Designing an antibody against a DUF3168 domain-containing protein

The target is a DUF3168 domain-containing protein from Actinomycetes, or possibly one domain of it. The site is a surface of strands and neighbouring loops, with hydrophobic patches among polar and charged residues.

Target sequence: MTDRFDTVLADLVRELREAGIGRVDWDPSRLIAPCAVVTLTELEPGTLDGDLTATWETVLIAPDLSRTASIRQLASLLGAALTVIDTDDRIRASSVSLPSSGQHRLPALIITHTTPVKGT

The binder is an antibody Fv, numbered sequentially along each chain, and starts as: VH: QVQLKESGPGLVAPSQSLSITCTVSGFSLTSRGVHWVRQPPGKGLEWLGIIRYIGIIEYDSALMSRLSISKDNSKSQVFLKMNSLQSTDTAMYYCASGRFFRRLPLEYWGQGTLVTVSA VL: DVLMTQTPLSLPVSLGDQASISCRSSQILLAIKGKAYLEWYLQKPGQSPKLLIYKTSNRASGVPDRFSGSGSGTDFTLKISGVEAEDLGVYYCFQSQIAPDTFGGGTQLEIK

In silico complex, binder last:
């Protein structure tokens, strides 16, 4: 079953929230850690007429705590996210800043994954 | 047509701060991220960081304590700031971008702006 | 951080020859599906870098089919069949599989 990318995005956000990630959005402007951001990073032709393959990057962001506490937060976020996301590419550890936190660096995991979406 | 153009201070004293502006045209910063890359004279390319189209920022791990990246979508400008400059920060500084939404590859590059850190 | 080591540092060739440039990573660039996020860029003298290859083996738009990329794990190769004068410059590999993104040190292609 294939949906438009905006429907798939909404479903991803909803499912991640239901999996226990309390703050999830595609617009990070008001998010604070711990949170997840779902971003579209690519659309390319799929194998079927009219279908596209969307590449998502779901960014799991922990608060800047002690090193051990931050790792536990990321592990908890990852465990929740993987009940929703069937990762088929990569997961990267990174350090990111949210728009709401200015230059503050936060520990993050970035999940790259794909879904089919409708072209129309 | 997609264009990126860097504008920087040229010469900066050690221990001071660097500020470079990347002005983009032919696309919206709400639909494409912008990377920063530098190249010391006679040396290789060094990735510095990215501001994603949604506003999430990633940094090089070695420089992240001295770097900040920000943008103003309405002005089509991306900013690189670096504190505590050393002579090893002398380099050509580039901004680069890909196609709609894509983090990679870097299809479009600015011409670069040379920054020299010298007493 | 992933160190990307390119060999050779300098590669003199005659026009029409095949050239082969190696890029080795200090860590396995493991792709769960498909090809690793590994790119090749050409920087001609006095110019900004230009994309040649992305995701290991995909040619960018407008890049001639004499350029090909391959590899997996720690070993990646750019091949140029039938080198032309316009191919002069420095070739860089670039990985974004493991954060932070890192460039290789470069390989100078020069005509004998």
């Amino acid at each position: 079953m294939t949906d438009r990318f905006d429907t798939v995005l909404a479903d991803l956000v909803r499912e991640l929230r239901e999996a226990g990630i309390g703050r999830v959005d595609w617009d990070p402007s008001r998010l604070i850690a711990p949170c997840a951001v779902v971003t579209l990073t690519e659309l390319e032709p799929g194998t079927l007429d009219g279908d596209l393959t969307a590449t998502w990057e779901t960014v799991l962001i922990a608060p800047d705590l002690s090193r051990t506490a931050s790792i536990r937060q990321l592990a908890s976020l990852l465990g929740a996210a993987l009940t929703v996301i069937d990762t088929d590419d990569r997961i990267r550890a990174s350090s990111v800043s949210l728009p709401s936190s200015g230059q503050h660096r936060l520990p993050a995991l970035i999940i790259t994954h794909t879904t089919p979406v409708k072209g129309t | 047509q997609v264009q990126l153009k860097e504008s920087g201070p040229g010469l900066v004293a050690p221990s001071q701060s660097l500020s470079i502006t990347c002005t983009v045209s032919g696309f919206s910063l709400t639909s494409r991220g912008v990377h920063w890359v530098r190249q010391p004279p006679g040396k290789g390319l060094e990735w510095l960081g990215i501001i994603r189209y949604i506003g999430i920022i990633e940094y090089d791990s070695a420089l992240m304590s001295r770097l900040s990246i920000s943008k103003d979508n309405s002005k089509s400008q991306v900013f690189l700031k670096m504190n505590s400059l050393q002579s090893t920060d002398t380099a050509m500084y580039y901004c680069a971008s890909g196609r709609f939404f894509r983090r990679l590859p870097l299809e479009y590059w600015g011409q670069g702006t040379l920054v020299t850190v010298s007493a | 951080d992933v160190l990307m080591t390119q060999t050779p540092l300098s590669l003199p060739v005659s026009l029409g020859d095949q050239a082969s440039i190696s890029c080795r990573s200090s860590q396995i660039l493991l792709a769960i599906k498909g090809k690793a996020y590994l790119e090749w860029y050409l920087q001609k003298p006095g110019q900004s870098p230009k994309l040649l290859i992305y995701k290991t083996s995909n040619r960018a738009s407008g890049v001639p089919d004499r350029f090909s990329g391959s590899g997996s794990g720690t070993d990646f190769t750019l091949k140029i069949s039938g080198v032309e004068a316009e191919d002069l410059g420095v070739y860089y590999c670039f990985q974004s599989q493991i954060a932070p993104d890192t460039f290789g040190g470069g390989t100078q292609l020069e005509i004998k």

All structures and effects here come from computer prediction, and none is measured. Each mutant is compared with the template, the best design up to that point.

1. What happens with heavy-chain E107D, in CDR-H3? The modelled interaction gets stronger, and this mutant becomes the template. Neither glutamate nor the shorter aspartate holds a steady contact with the target, so the contacts leave the gain unexplained.

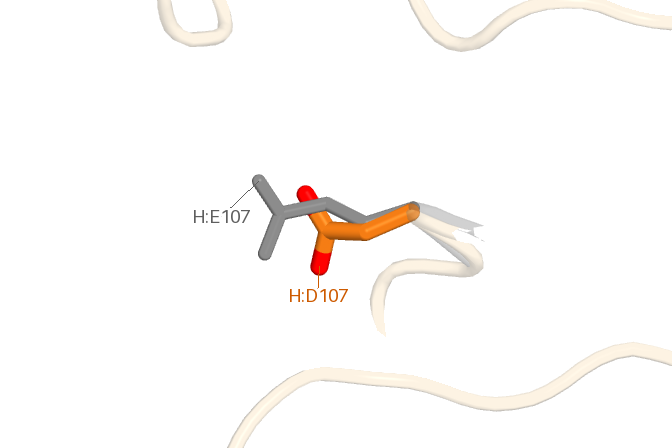
Heavy-chain E107D, with no target residue near enough to draw; close-ups show old side chains in gray, new ones in orange and target residues in blue. Only one of the repeated predictions is pictured each time, with dashes for its possible hydrogen bonds; a bond that most other predictions lack is treated as absent in the text.

2. How does light-chain Y37G, in CDR-L1, fare? By the model, it is far less likely to bind. Tyrosine hydrogen-bonds to target Asp89 and rests against both that residue and target Arg90. Glycine has neither ring nor hydroxyl, which probably explains why the model can no longer place the antibody reliably.

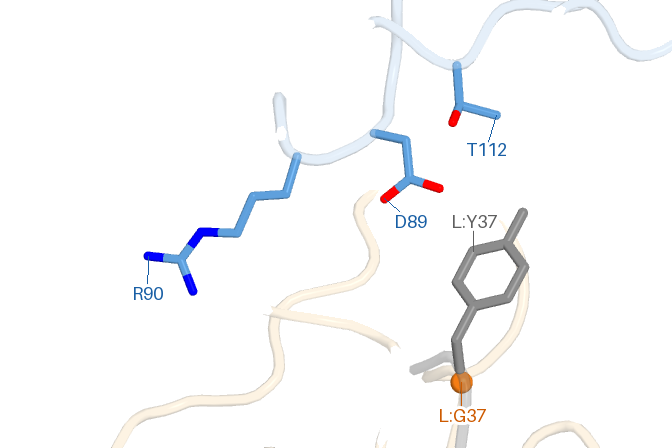
Light-chain Y37G with target Asp89, Arg90 and Thr112.

3. What about light-chain I32L, in the same loop? The modelled interaction is about the same, and the template stays. Isoleucine lies against target Asp88 and Asp89, while leucine touches only Asp89. The position seems to tolerate moving the branch in a side chain of this size.

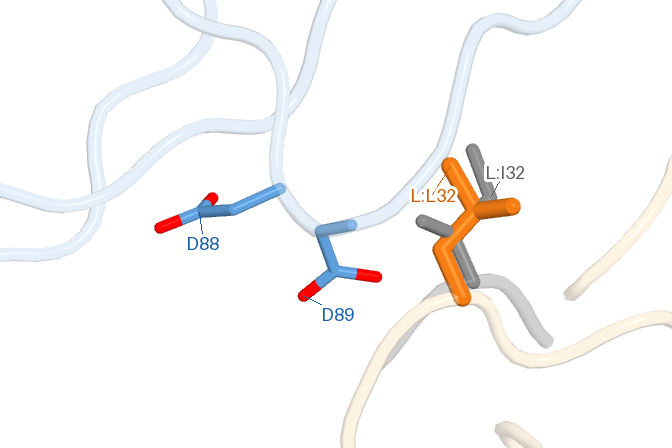
Light-chain I32L with target Asp88 and Asp89.

4. What does heavy-chain E58L do in CDR-H2? Predicted binding becomes much weaker. Glutamate forms a salt bridge with target Arg92, which uncharged leucine cannot do, and the mutant has no dependable docking position. The arginine appears to need an acidic partner here.

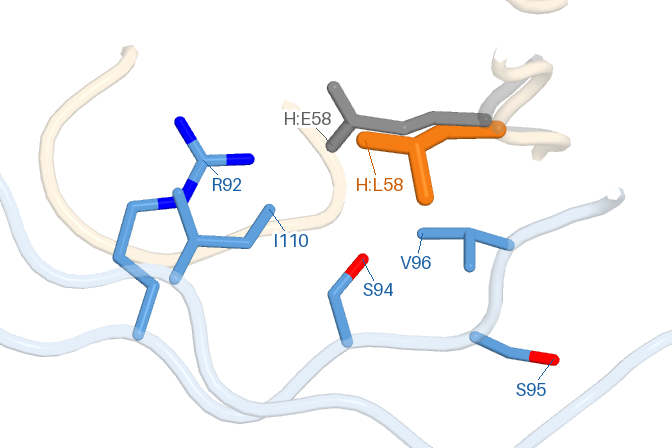
Heavy-chain E58L, laid onto the earlier design's pose, with target Arg92, Ser94 and Ile110.

5. What follows from heavy-chain R52H/F101M, spanning CDR-H2 and CDR-H3? The modelled interaction weakens sharply, leaving the antibody's placement uncertain. In the template, heavy-chain Arg52 makes a salt bridge with target Glu57, despite lying near the like-charged target Arg92, and heavy-chain Phe101 covers target Leu40 through Leu43. Histidine is shorter and mostly neutral, and methionine is more flexible than a ring. Either mutation could be responsible.

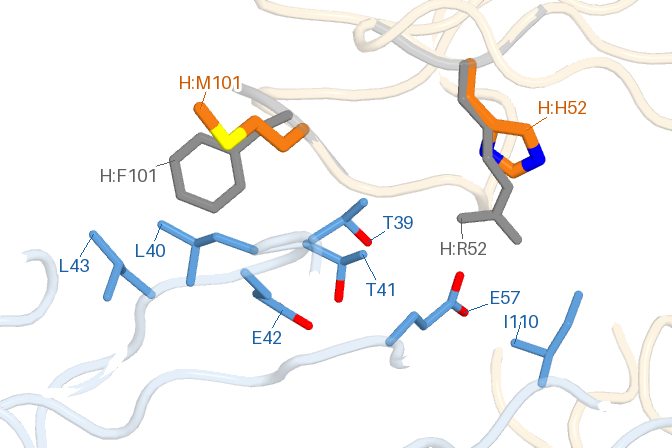
Heavy-chain R52H/F101M with target Leu40, Thr41, Glu42, Leu43 and Glu57.

6. Where does heavy-chain I57Q, in CDR-H2, lead? To a design less likely to bind, by the model. Both residues lie against target Ser97 and share a backbone-to-backbone hydrogen bond with it. The differences are nearby: heavy-chain Tyr59 and the backbone of heavy-chain Ile69 lose hydrogen bonds to target Gln103, and heavy-chain Ile56 trades target Val59 for Pro28. Isoleucine's branched side chain may help hold this stretch in position.

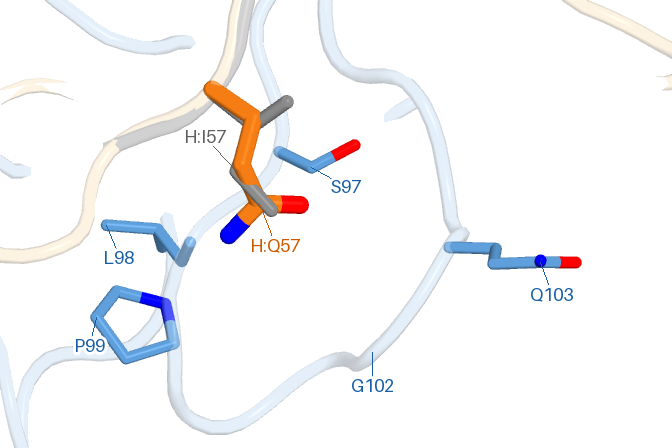
Heavy-chain I57Q with target Ser97, Leu98 and Gln103.

7. What comes of heavy-chain E58D/light-chain D101E, in CDR-H2 and CDR-L3? The modelled interaction is much weaker, with no reliable arrangement of the complex. Both original acids form salt bridges with target Arg92. The mutations keep the charges but shorten one side chain and lengthen the other. This suggests that reach matters along with charge, though the pair cannot tell us at which position.

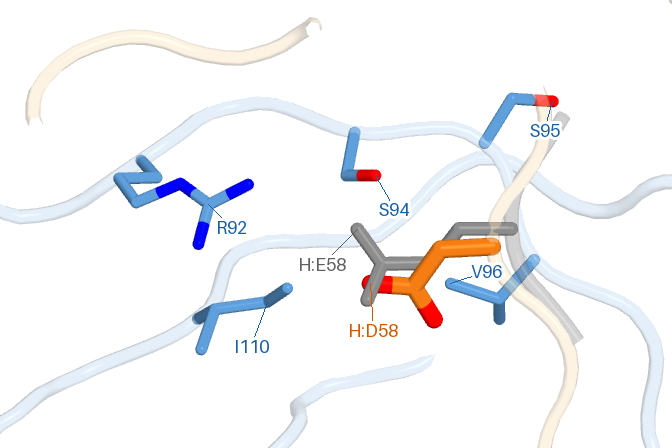
Heavy-chain E58D with target Arg92, Ser94 and Ile110.

8. How does heavy-chain Y59L/R103L, in CDR-H2 and CDR-H3, compare? It is more likely to bind, by the model, and takes over as the template. Heavy-chain Tyr59 hydrogen-bonds to target Gln103 and leans on target Arg105, whereas leucine only grazes Arg105. Heavy-chain Arg103 sits near target Arg92, and its replacement settles against target Thr41. Relief of repulsion between the arginines is a plausible reason, but neither mutation is tested alone.

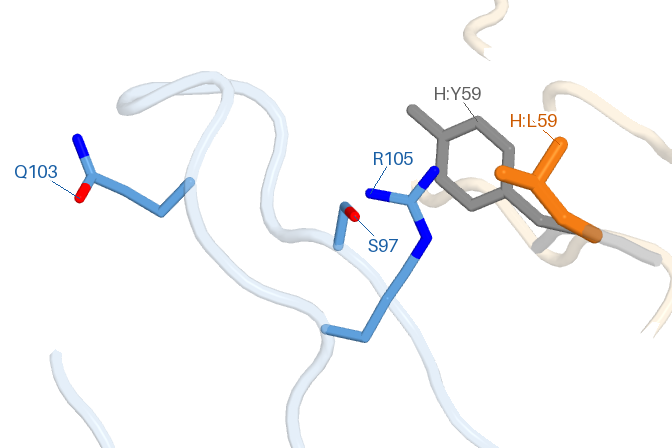
Heavy-chain Y59L with target Ser97, Gln103 and Arg105.

9. What is the effect of heavy-chain Y53R/L103A, in the same two loops? Predicted binding falls steeply, and the model finds no convincing placement. Heavy-chain Tyr53 lies against target Leu40 and hydrogen-bonds to its backbone, while heavy-chain Leu103 touches target Thr41. The mutations put a charge beside a hydrophobic residue and shrink a neighbouring contact surface, and either could be costly.

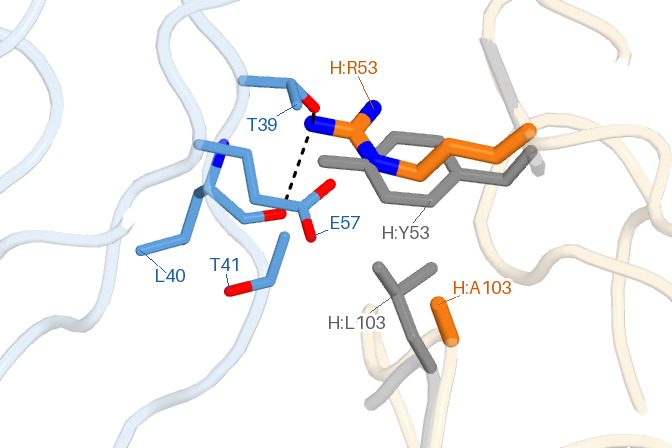
Heavy-chain Y53R/L103A with target Thr39, Leu40, Thr41 and Glu57.

10. And heavy-chain Y53V/R102D? This mutant is far less likely to bind, by the model. Valine keeps none of the tyrosine's hold on target Leu40. Heavy-chain Arg102 has a backbone hydrogen bond with target Thr41 and a salt bridge with target Glu42, but aspartate merely brushes target Thr39 and Thr41. Heavy-chain Leu103 now meets Glu42. Reversing the charge opposite a glutamate is probably unfavorable, although its share of the loss is unknown.

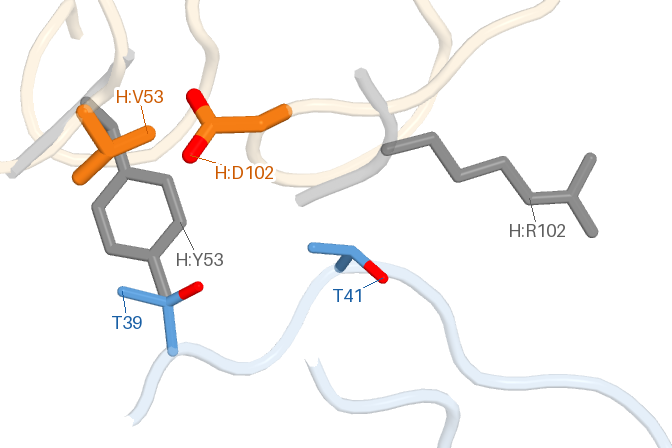
Heavy-chain Y53V/R102D, with the old binder laid onto the new pose, beside target Thr39 and Thr41.

11. What does heavy-chain L59W bring to CDR-H2? The modelled interaction gets much weaker. Leucine has only a light touch on target Arg105, while tryptophan presses against target Ser97 and Gln103. The added contact does not itself explain the loss. Since tyrosine is also accommodated here, the larger double ring may simply fit poorly.

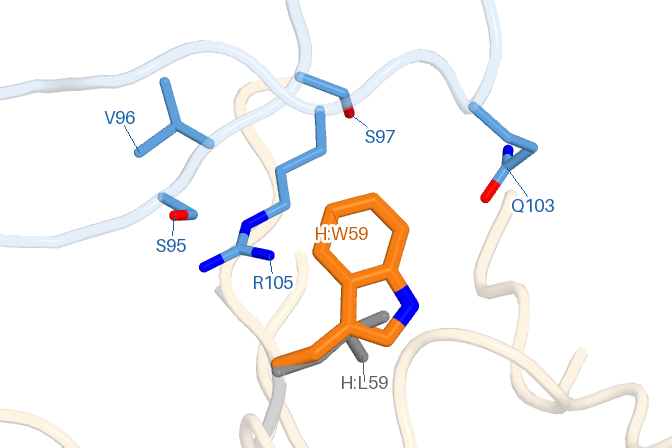
Heavy-chain L59W with target Ser97, Gln103 and Arg105.

12. How does the model judge heavy-chain F101G, in CDR-H3? As far less likely to bind. Phenylalanine sits against target Leu40 and Thr41, whereas glycine scarcely reaches those two or target Glu42. Removing the side chain probably uncovers the patch and may also loosen the loop.

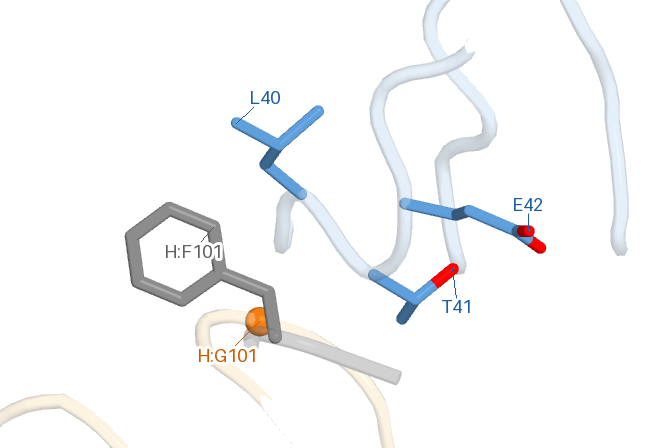
Heavy-chain F101G with target Leu40, Thr41 and Glu42.

13. What happens with heavy-chain I56L, in CDR-H2? The modelled interaction weakens greatly. Isoleucine nestles against target Val37 and Val96, but leucine meets target Val59 and Leu98 instead. The two side chains are equal in size and both hydrophobic, so this patch appears to select for shape.

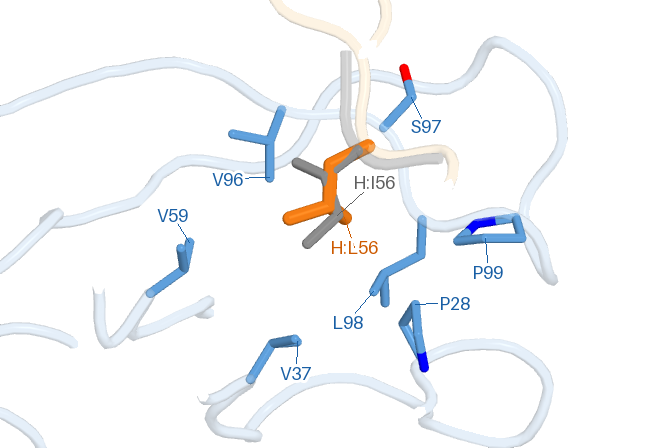
Heavy-chain I56L with target Val37, Val59, Val96 and Leu98.

14. What about heavy-chain F101L? The modelled interaction gets stronger, making this the new template. Leucine keeps the phenylalanine's contacts with target Leu40 and Thr41, while heavy-chain Leu103 loses its contact with Thr41. These contacts do not account for the gain, but they suggest that a compact hydrophobic side chain can cover the patch without an aromatic ring.

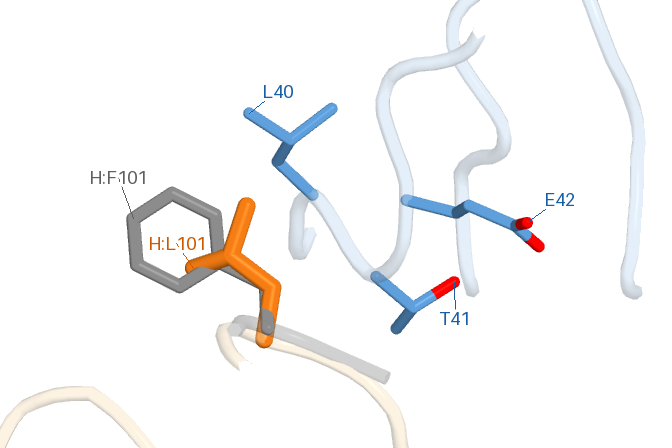
Heavy-chain F101L with target Leu40, Thr41 and Glu42.

15. How does heavy-chain I56V fare? It is less likely to bind, by the model. Valine keeps the contact with target Val96 but loses target Val37. It branches like isoleucine and is one carbon shorter. Together with the leucine mutant, this suggests that bridging the two target valines takes both isoleucine's branching and its length.

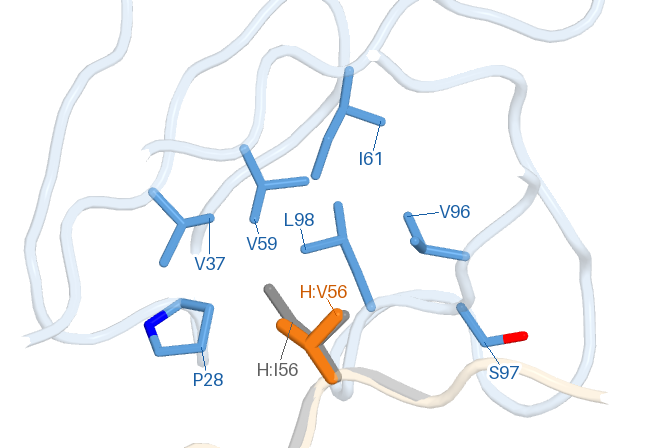
Heavy-chain I56V with target Val37 and Val96.

16. What does light-chain I32L do on the current template? Predicted binding is essentially unchanged, so isoleucine stays. Leucine again keeps target Asp89 and gives up Asp88, and heavy-chain Leu59 also loses its contact with target Arg105. These particular contacts seem to count for little.

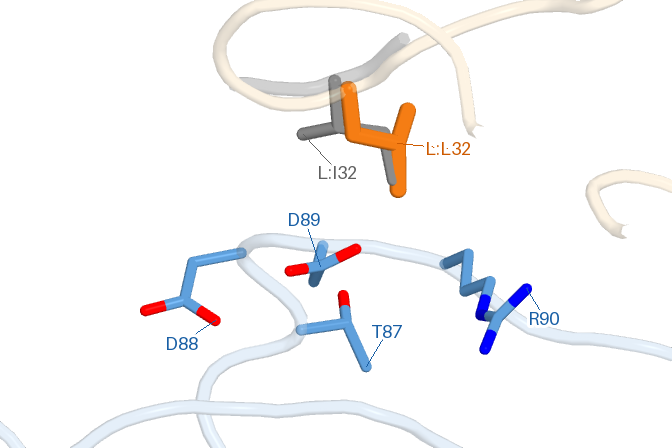
Light-chain I32L with target Asp88 and Asp89.

The best design is mutant 14, which carries heavy-chain Y59L/F101L/R103L/E107D. By the model, it is far more likely to bind than the starting antibody, and its interface is predicted with confidence.

Final sequence: VH: QVQLKESGPGLVAPSQSLSITCTVSGFSLTSRGVHWVRQPPGKGLEWLGIIRYIGIIELDSALMSRLSISKDNSKSQVFLKMNSLQSTDTAMYYCASGRFLRLLPLDYWGQGTLVTVSA VL: DVLMTQTPLSLPVSLGDQASISCRSSQILLAIKGKAYLEWYLQKPGQSPKLLIYKTSNRASGVPDRFSGSGSGTDFTLKISGVEAEDLGVYYCFQSQIAPDTFGGGTQLEIK

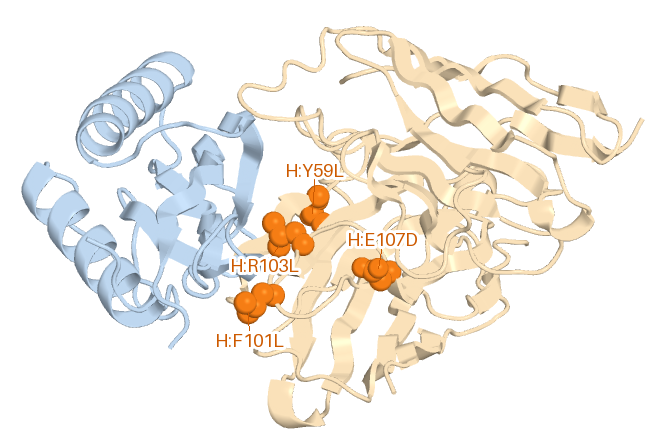
The final complex, with the target in pale blue, the binder in pale orange and side chains that differ from the start as orange spheres.

So what does this target want from a binder? The predictions favor acids around target Arg92, with glutamate at heavy-chain 58 and aspartate at light-chain 101. They favor light-chain Tyr37 against target Asp89 and Arg90, heavy-chain Ile56 across target Val37 and Val96, heavy-chain Ile57 beside target Ser97, and leucine at heavy-chain 101 over target Leu40 and Thr41.

On evidence from paired mutations only, they also favor keeping heavy-chain Arg52 and Arg102 opposite target Glu57 and Glu42, keeping heavy-chain Tyr53 on target Leu40, and placing leucines at heavy-chain 59 and 103. Aspartate is preferred at heavy-chain 107 for no evident reason, while light-chain 32 accepts isoleucine or leucine.

The predictions argue against removing or reversing salt-bridge charges, swapping the two acids at target Arg92, cutting light-chain 37 or heavy-chain 101 down to glycine, and putting tryptophan at heavy-chain 59. At heavy-chain 56, even isoleucine's closest relatives weaken the modelled interaction.